The binder covers a mixed surface of its target, a PaaI family thioesterase from Bacteroidota. Helices, strands and loops all contribute to this surface, which presents aliphatic side chains, charges of both signs and exposed backbone groups. The binder is an 86-residue helical minibinder. All structures and effects on binding described here are computed estimates, and none has been tested by experiment.

Target sequence: MIKKILNPYRKIENYSCFGCSPTNPIGLRLNFLEKGDEIICEWEPSNLYEGWINILHGGIQATLIDEIASWAVFVKIGLAGVTRDISVKYRKPVYVSDGKVTCKAKVLGIQRNLANIAVELYSKDVLCAEGKVVYFLFSLDESQEKFKYPGVEAFYEK

Starting binder sequence: GAARVERRFRRLLRDLREAARHSSTFTPRQLRDFRREARRIARAARGSPELRRVFRKALEAARENNLLGFAYQMREARRIFQEENQ

Computed backbone of the complex, before any changes:
């Protein structure tokens, strides 16, 4: 079953996250779904995000990977955190003209306060890039106080 | 029944959120109580191999004094239980 993940941060004045704010004019404006143990993001690139002509910039791919990993932390772990480490393997070019890009993230595990997250990035159903993201987790109190984390329930419809 | 198991999950996850509010490890009382409740839920749920595997991972996390890992696995267990019992 696929569930829509809501963005409770849109209620915060001047919220401008490059990855997920719906009102950042140069941002990616990402939305997320949950299916089983996966977080899923589908995103339509434009030529504004090219590296070489018709090739999606590797840094934008890394941004997609980092952002979906943070959303896996938000909804699968229920805390906020910061990226400690990101590693990306680029296996095939992603062509902007091929349209929609799909990312899928899974939590691999948690050791102490570090979460390990695997991300796959697809174009036309072909695996084009893979990410491993290590997230430093804050306590729930720190998540709420420092990052305005609203609790995991805020990410789902009632 | 399934409703009773769901209520136990809800209660346990609430208590785990409170325990994790400013700690990533268990107190001795928490470890005893949370493991006992997780085992009760696992027996009552009877679930699929997938659900049983997640309960095992939760208990492994508890042995490692890994409160956040335990809470994550118990949240996943509840999700699987709900999907299997809808």
């Amino acid at each position: 079953m696929i569930k829509k993940i809501l963005n409770p941060y849109r209620k915060i004045e001047n919220y401008s996250c490059f990855g997920c704010s719906p009102t950042n004019p140069i941002g990616l404006r990402l939305n997320f779904l949950e299916k089983g143990d996966e977080i899923i993001c589908e995103w339509e690139p434009s030529n504004l995000y090219e590296g070489w002509i018709n090739i999606l910039h590797g840094g934008i791919q890394a941004t997609l990977i980092d952002e979906i990993a943070s959303w896996a932390v938000f909804v699968k772990i229920g805390l906020a955190g910061v990226t400690r480490d990101i590693s990306v393997k680029y296996r095939k070019p992603v062509y902007v003209s091929d349209g929609k890009v799909t990312c899928k993230a899974k939590v691999l595990g948690i050791q102490r306060n570090l979460a390990n997250i695997a991300v796959e990035l697809y174009s036309k159903d072909v695996l084009c890039a893979e990410g491993k993201v290590v997230y430093f987790l804050f306590s729930l109190d720190e998540s709420q106080e420092k990052f305005k984390y609203p609790g995991v329930e805020a990410f789902y419809e009632k | 029944g399934a409703a009773r198991v769901e209520r136990r999950f809800r209660r346990l996850l609430r208590d785990l959120r409170e325990a994790a509010r400013h700690s990533s490890t268990f107190t001795p009382r928490q470890l005893r109580d949370f493991r006992r409740e997780a085992r009760r839920i696992a027996r009552a749920a009877r679930g699929s191999p997938e659900l049983r595997r997640v309960f095992r991972k939760a208990l492994e996390a508890a042995r490692e004094n890994n409160l956040l890992g335990f809470a994550y696995q118990m949240r996943e267990a509840r999700r699987i239980f709900q999907e299997e019992n809808q």

The starting design meets the target mainly through helices 1 and 4. On helix 1, binder R17 forms a salt bridge with target E153, while binder R21 pairs with target D141, lies against L140 and hydrogen bonds to S139 and Q144. On helix 4, binder L68 rests on target L79, and binder Y72 lies across target K76, V107 and I110. Farther along, binder R75, E76 and R79 meet target V152, K76 and G36, respectively. In the loop before helix 4, binder N66 hydrogen bonds to the backbone of target I110. Each variant is made from the running best, initially this design, and is compared with it. Mutations always refer to the binder.

Carrying S24H+Y72D, the modeled complex appears far less stable than the running best. Binder S24 is a loop residue with no lasting target contact, whereas the ring of Y72 covers target V107, I110 and K76. The variant has no reliable placement on the target, so its new contacts cannot be read. A likely cause is the exchange of a broad aromatic surface for a short, charged side chain beside aliphatic residues, although a contribution from S24H cannot be excluded. Neither mutation is kept.

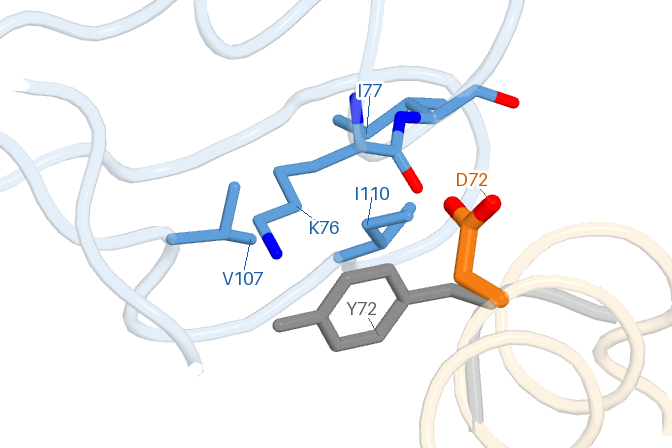
Y72D, with the variant laid onto the earlier design's pose, showing the old side chain in gray, the new one in orange and target K76, I77, V107 and I110 in blue. In every panel, a dashed line is a polar contact in that particular model; the text goes by what most predictions agree on, which may be fewer bonds.

Under E83L, predicted binding to the target is worse. Binder E83, near the end of helix 4, only grazes target G36, yet with leucine in its place the binder's position on the target becomes uncertain. So marginal a contact does not explain the loss. The glutamate stays.

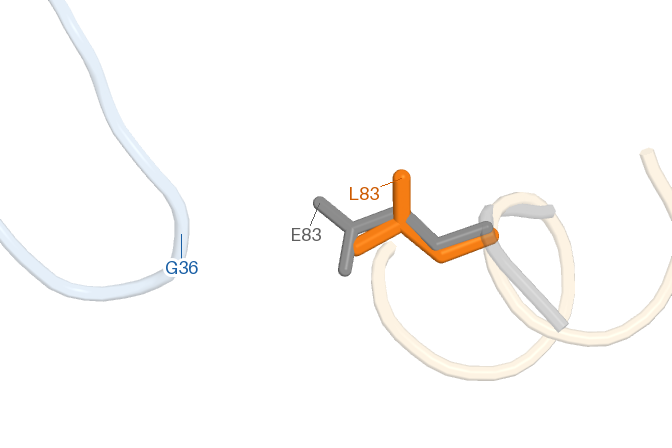
E83L, shown with target G36.

The effect of L68N on binding is predicted to be favorable. The leucine, early in helix 4, makes a nonpolar contact with target L79. The asparagine instead lies against target R112 and hydrogen bonds to its backbone. Other binder residues also engage this target loop: S24 and T25 now contact R112, and N66 gains a hydrogen bond to its backbone. A small amide is well suited to pairing with an exposed peptide group, and the resulting network appears to outweigh the lost leucine contact. This variant becomes the running best.

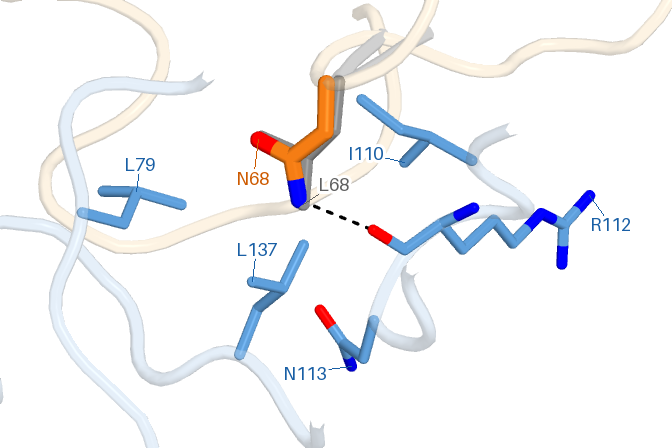
L68N, shown with target L79, I110, R112, N113 and L137.

Carrying R75I, the complex is predicted to be far less stable than the running best. At this stage binder R75, on helix 4, makes only glancing contact with target V75, K76, I77 and V152. The isoleucine settles against target I77 and L79, but the binder as a whole sits differently. The new nonpolar contact may therefore come at the expense of a better overall arrangement. Arginine is retained.

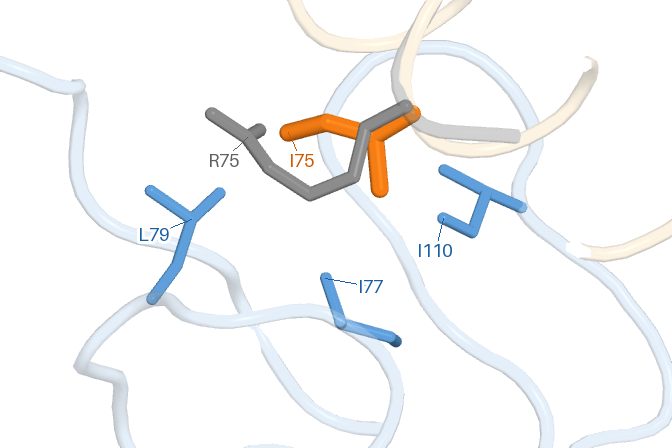
R75I, with the old binder laid onto the new pose, shown with target I77, L79 and I110.

Under Q86R, computed binding is essentially unaffected. The binder's last residue brushes target M1 whether it is glutamine or arginine, so the added charge finds no new partner. The mutation is not carried forward.

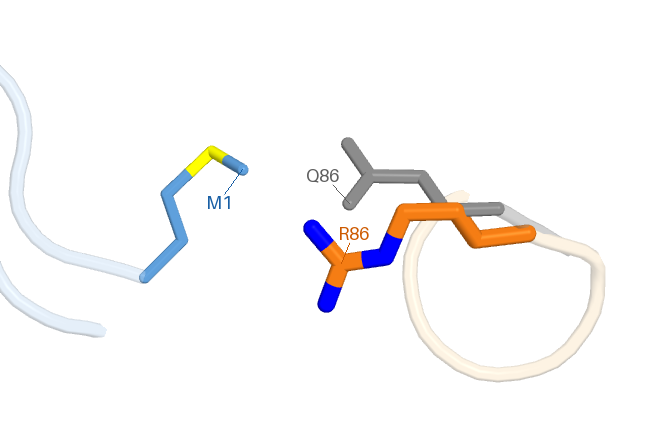
Q86R, shown with target M1.

The predicted effect of A20D+S24L on binding is detrimental. On helix 1, binder A20 lightly touches target S139 and L140, and the aspartate adds only a faint contact with target L79. In the following loop, the leucine keeps the serine's contact with target R112 and extends to N113, but binder T25 loses its own contact with R112. An uncompensated charge near leucines could be costly, as could extra bulk in the loop, and this variant cannot separate the two. Both mutations are dropped.

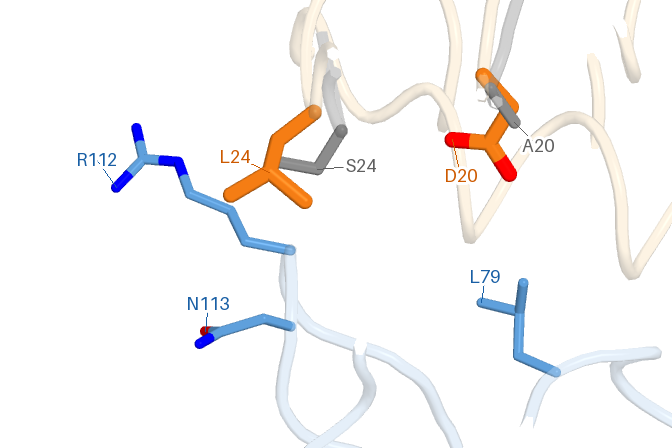
A20D+S24L, shown with target L79, R112 and N113.

Carrying N65D, the modeled complex appears about as stable as the running best. Binder N65, in the loop before helix 4, scarcely reaches target R112, whereas the aspartate forms a salt bridge with it. Ion pairs at a protein surface often repay little more than the cost of partly removing their charges from water, which may be the case here. Asparagine remains.

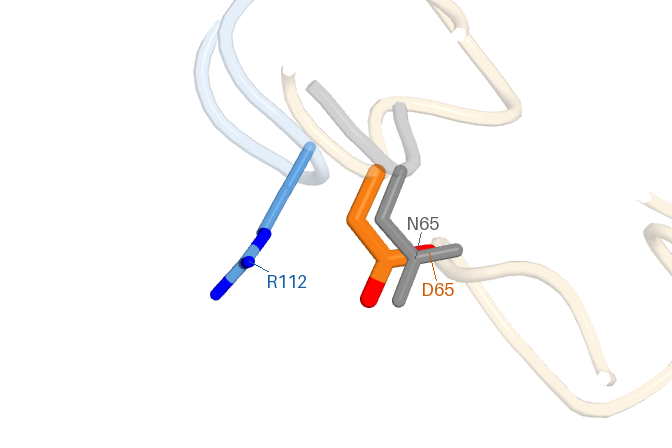
N65D, shown with target R112.

Under H22R+S24P, binding is expected to stay much the same. On helix 1, the histidine's hydrogen bond to target D141 gives way to an arginine salt bridge. In the loop, proline rests against target R112 as serine does. Each position keeps its partner, which is consistent with the lack of change, and the running best stands.

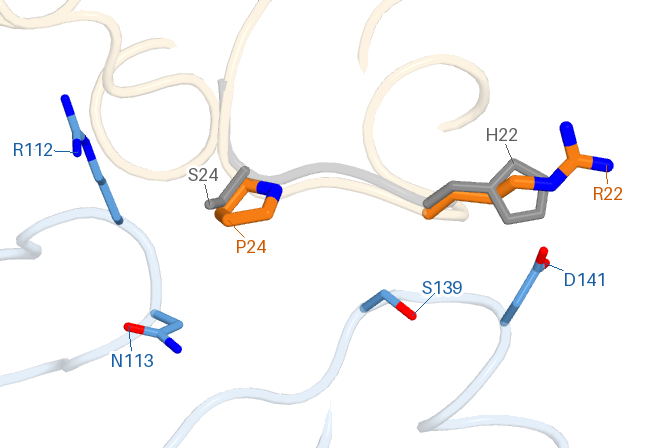
H22R+S24P, shown with target R112, N113, S139 and D141.

The effect of H22T+I41L on computed binding is favorable. Threonine gives up the histidine's hydrogen bond to target D141 and only skims S139 and D141. Binder position 41, on helix 2, has no persistent target contact with either side chain. The contacts do not account for the gain. A change in the binder's internal packing is possible, but neither mutation can be credited alone. Both pass into the new running best.

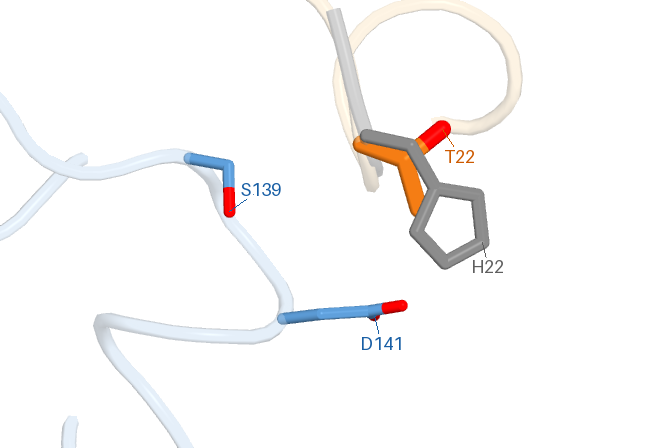
H22T, shown with target S139 and D141.

Carrying E6D, the complex is predicted to be about as stable as the running best. This helix 1 mutation shortens the side chain while preserving its charge, and neither residue makes a steady contact with the target. It is not kept.

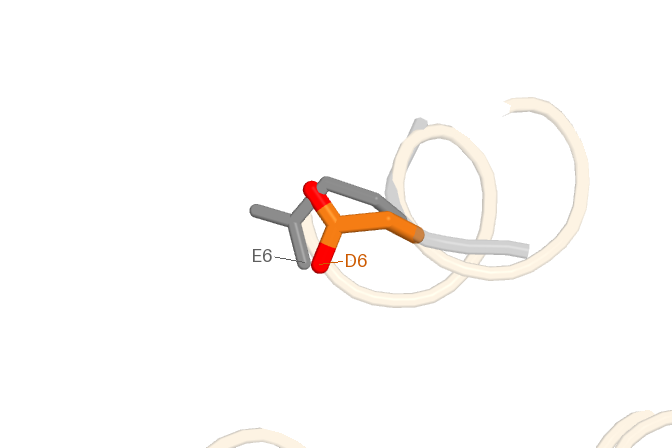
E6D, with no target residue near enough to be drawn.

Under Y72F, predicted binding is largely unaffected. Phenylalanine covers target K76, V107 and I110 just as tyrosine does, and binder R79 picks up a contact with target D37. The hydroxyl thus seems dispensable. Together with the earlier variant containing Y72D, this suggests that the ring is the useful part of the residue. The running best keeps its tyrosine.

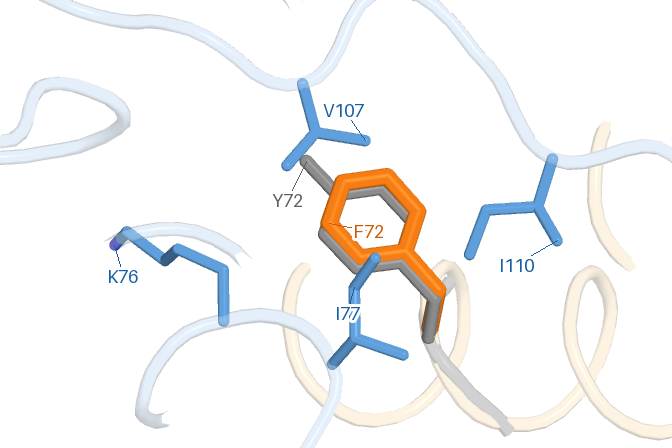
Y72F, shown with target K76, I77, V107 and I110.

The modeled effect of A20Q on binding is favorable. By now the backbone of binder A20 hydrogen bonds to the backbone of target L140, and glutamine preserves this bond. No new contact explains the improvement. Glutamine is uncharged and well suited to a helix, unlike the aspartate tried here alongside S24L, but its advantage over alanine is unclear. A20Q joins the running best.

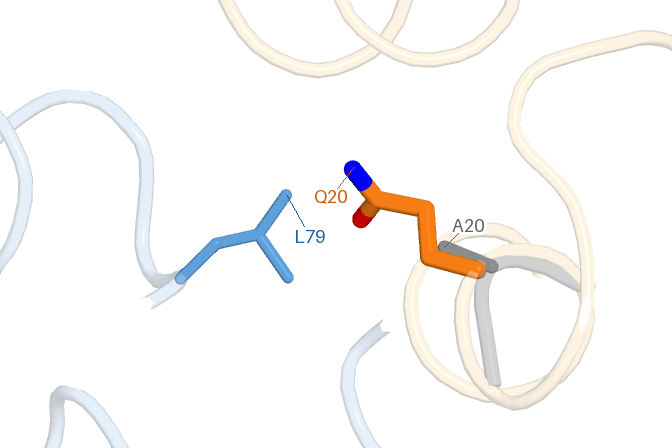
A20Q, shown with target L79.

Carrying R21I, the modeled complex appears less stable than the running best. The backbone at this helix 1 position still hydrogen bonds to target S139 and D141, and the isoleucine still touches D141. Gone are the arginine's salt bridge with D141 and its contact with target L140. A short, branched hydrocarbon cannot complement a carboxylate, so the loss plausibly comes from these side-chain interactions. Arginine stays.

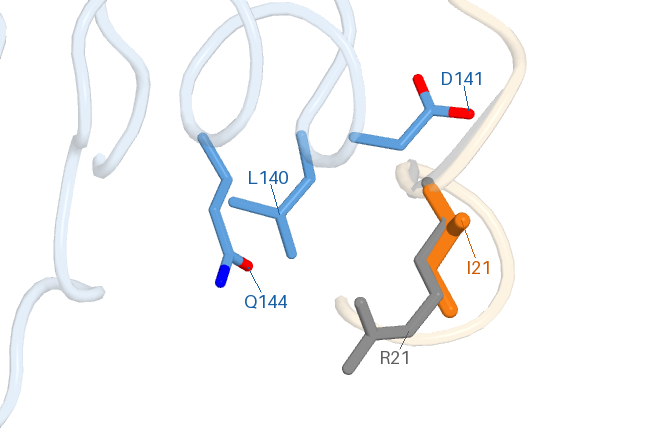
R21I, shown with target L140, D141 and Q144.

Under L31R+G69Q, binding is predicted to be about the same. Binder position 31, on helix 2, holds no steady contact with the target before or after. On helix 4, glutamine turns the glycine's slight contact with target I110 into a hydrogen bond to its backbone. Meanwhile binder R21 ceases to pack against target L140, as does binder N66 against target Q111 and R112. The gain and the losses may cancel, and neither mutation is adopted.

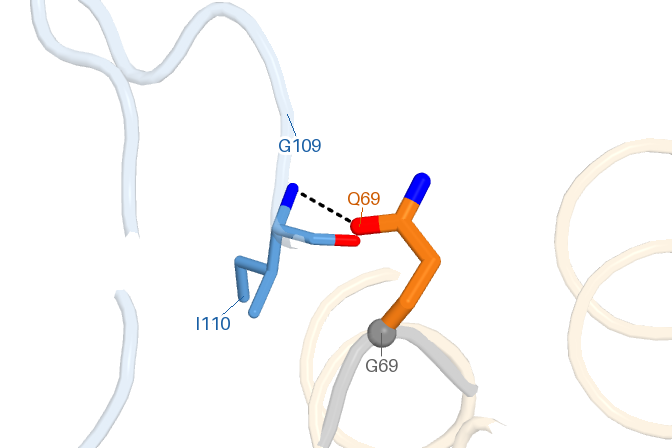
G69Q, shown with target G109 and I110.

The computed effect of K57Q on binding is neutral. Neither side chain at this helix 3 position engages the target in a lasting way. Binder R21 again loses its contact with target L140 without evident cost, which suggests that the salt bridge is the more important loss in R21I. Lysine is retained.

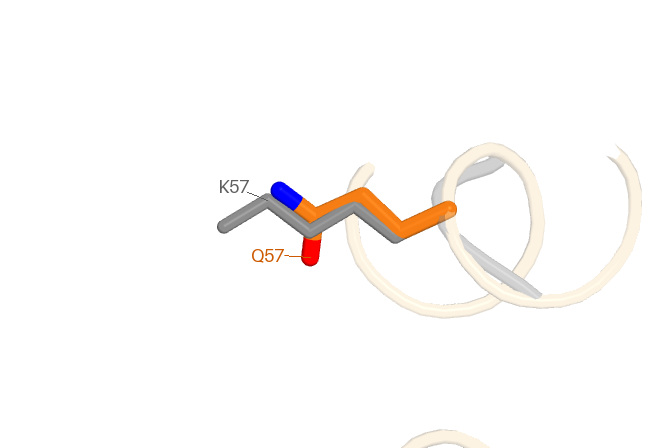
K57Q, with no target residue close enough to be shown.

The best design overall carries A20Q+H22T+I41L+L68N. It is predicted to bind far better than the starting design, and its interface is modeled with confidence.

Final binder sequence: GAARVERRFRRLLRDLREAQRTSSTFTPRQLRDFRREARRLARAARGSPELRRVFRKALEAARENNLNGFAYQMREARRIFQEENQ

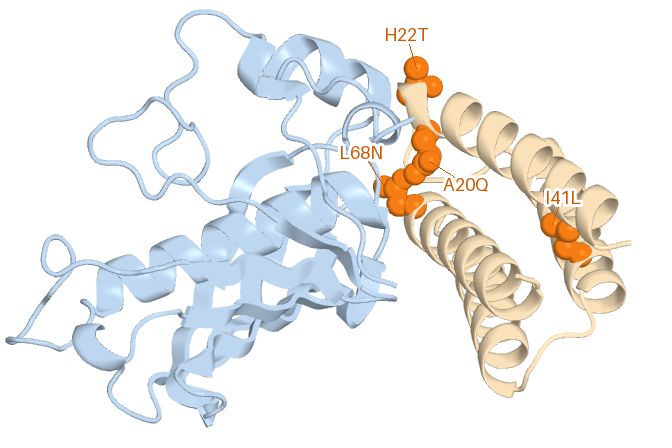
The whole final complex, with the target in pale blue, the binder in pale orange and the side chains that differ from the start as orange spheres.

The predictions favor a binder that meets three parts of this target with different chemistry. Around target R112, they favor small polar residues that pair with the backbone: asparagine rather than leucine at binder position 68, supported by binder N66, S24 and T25. Along target S139 to D141, they favor backbone hydrogen bonds from binder positions 20 and 21, with glutamine at 20 and an arginine at 21 to pair with D141. Over target K76, V107 and I110, they favor an aromatic ring at binder position 72, either tyrosine or phenylalanine, with binder E76 nearby forming a salt bridge to K76. Binder T22 and L41 are favored as a pair, for reasons the contacts do not reveal.

The changes to avoid in the binder are isoleucine at 21 or 75, leucine at 83 and, less certainly because each comes with a second mutation, aspartate at 20 or 72. An additional salt bridge or hydrogen bond, as in the variants containing N65D, H22R or G69Q, need not improve predicted binding, so each new contact is best judged together with what happens across the rest of the interface.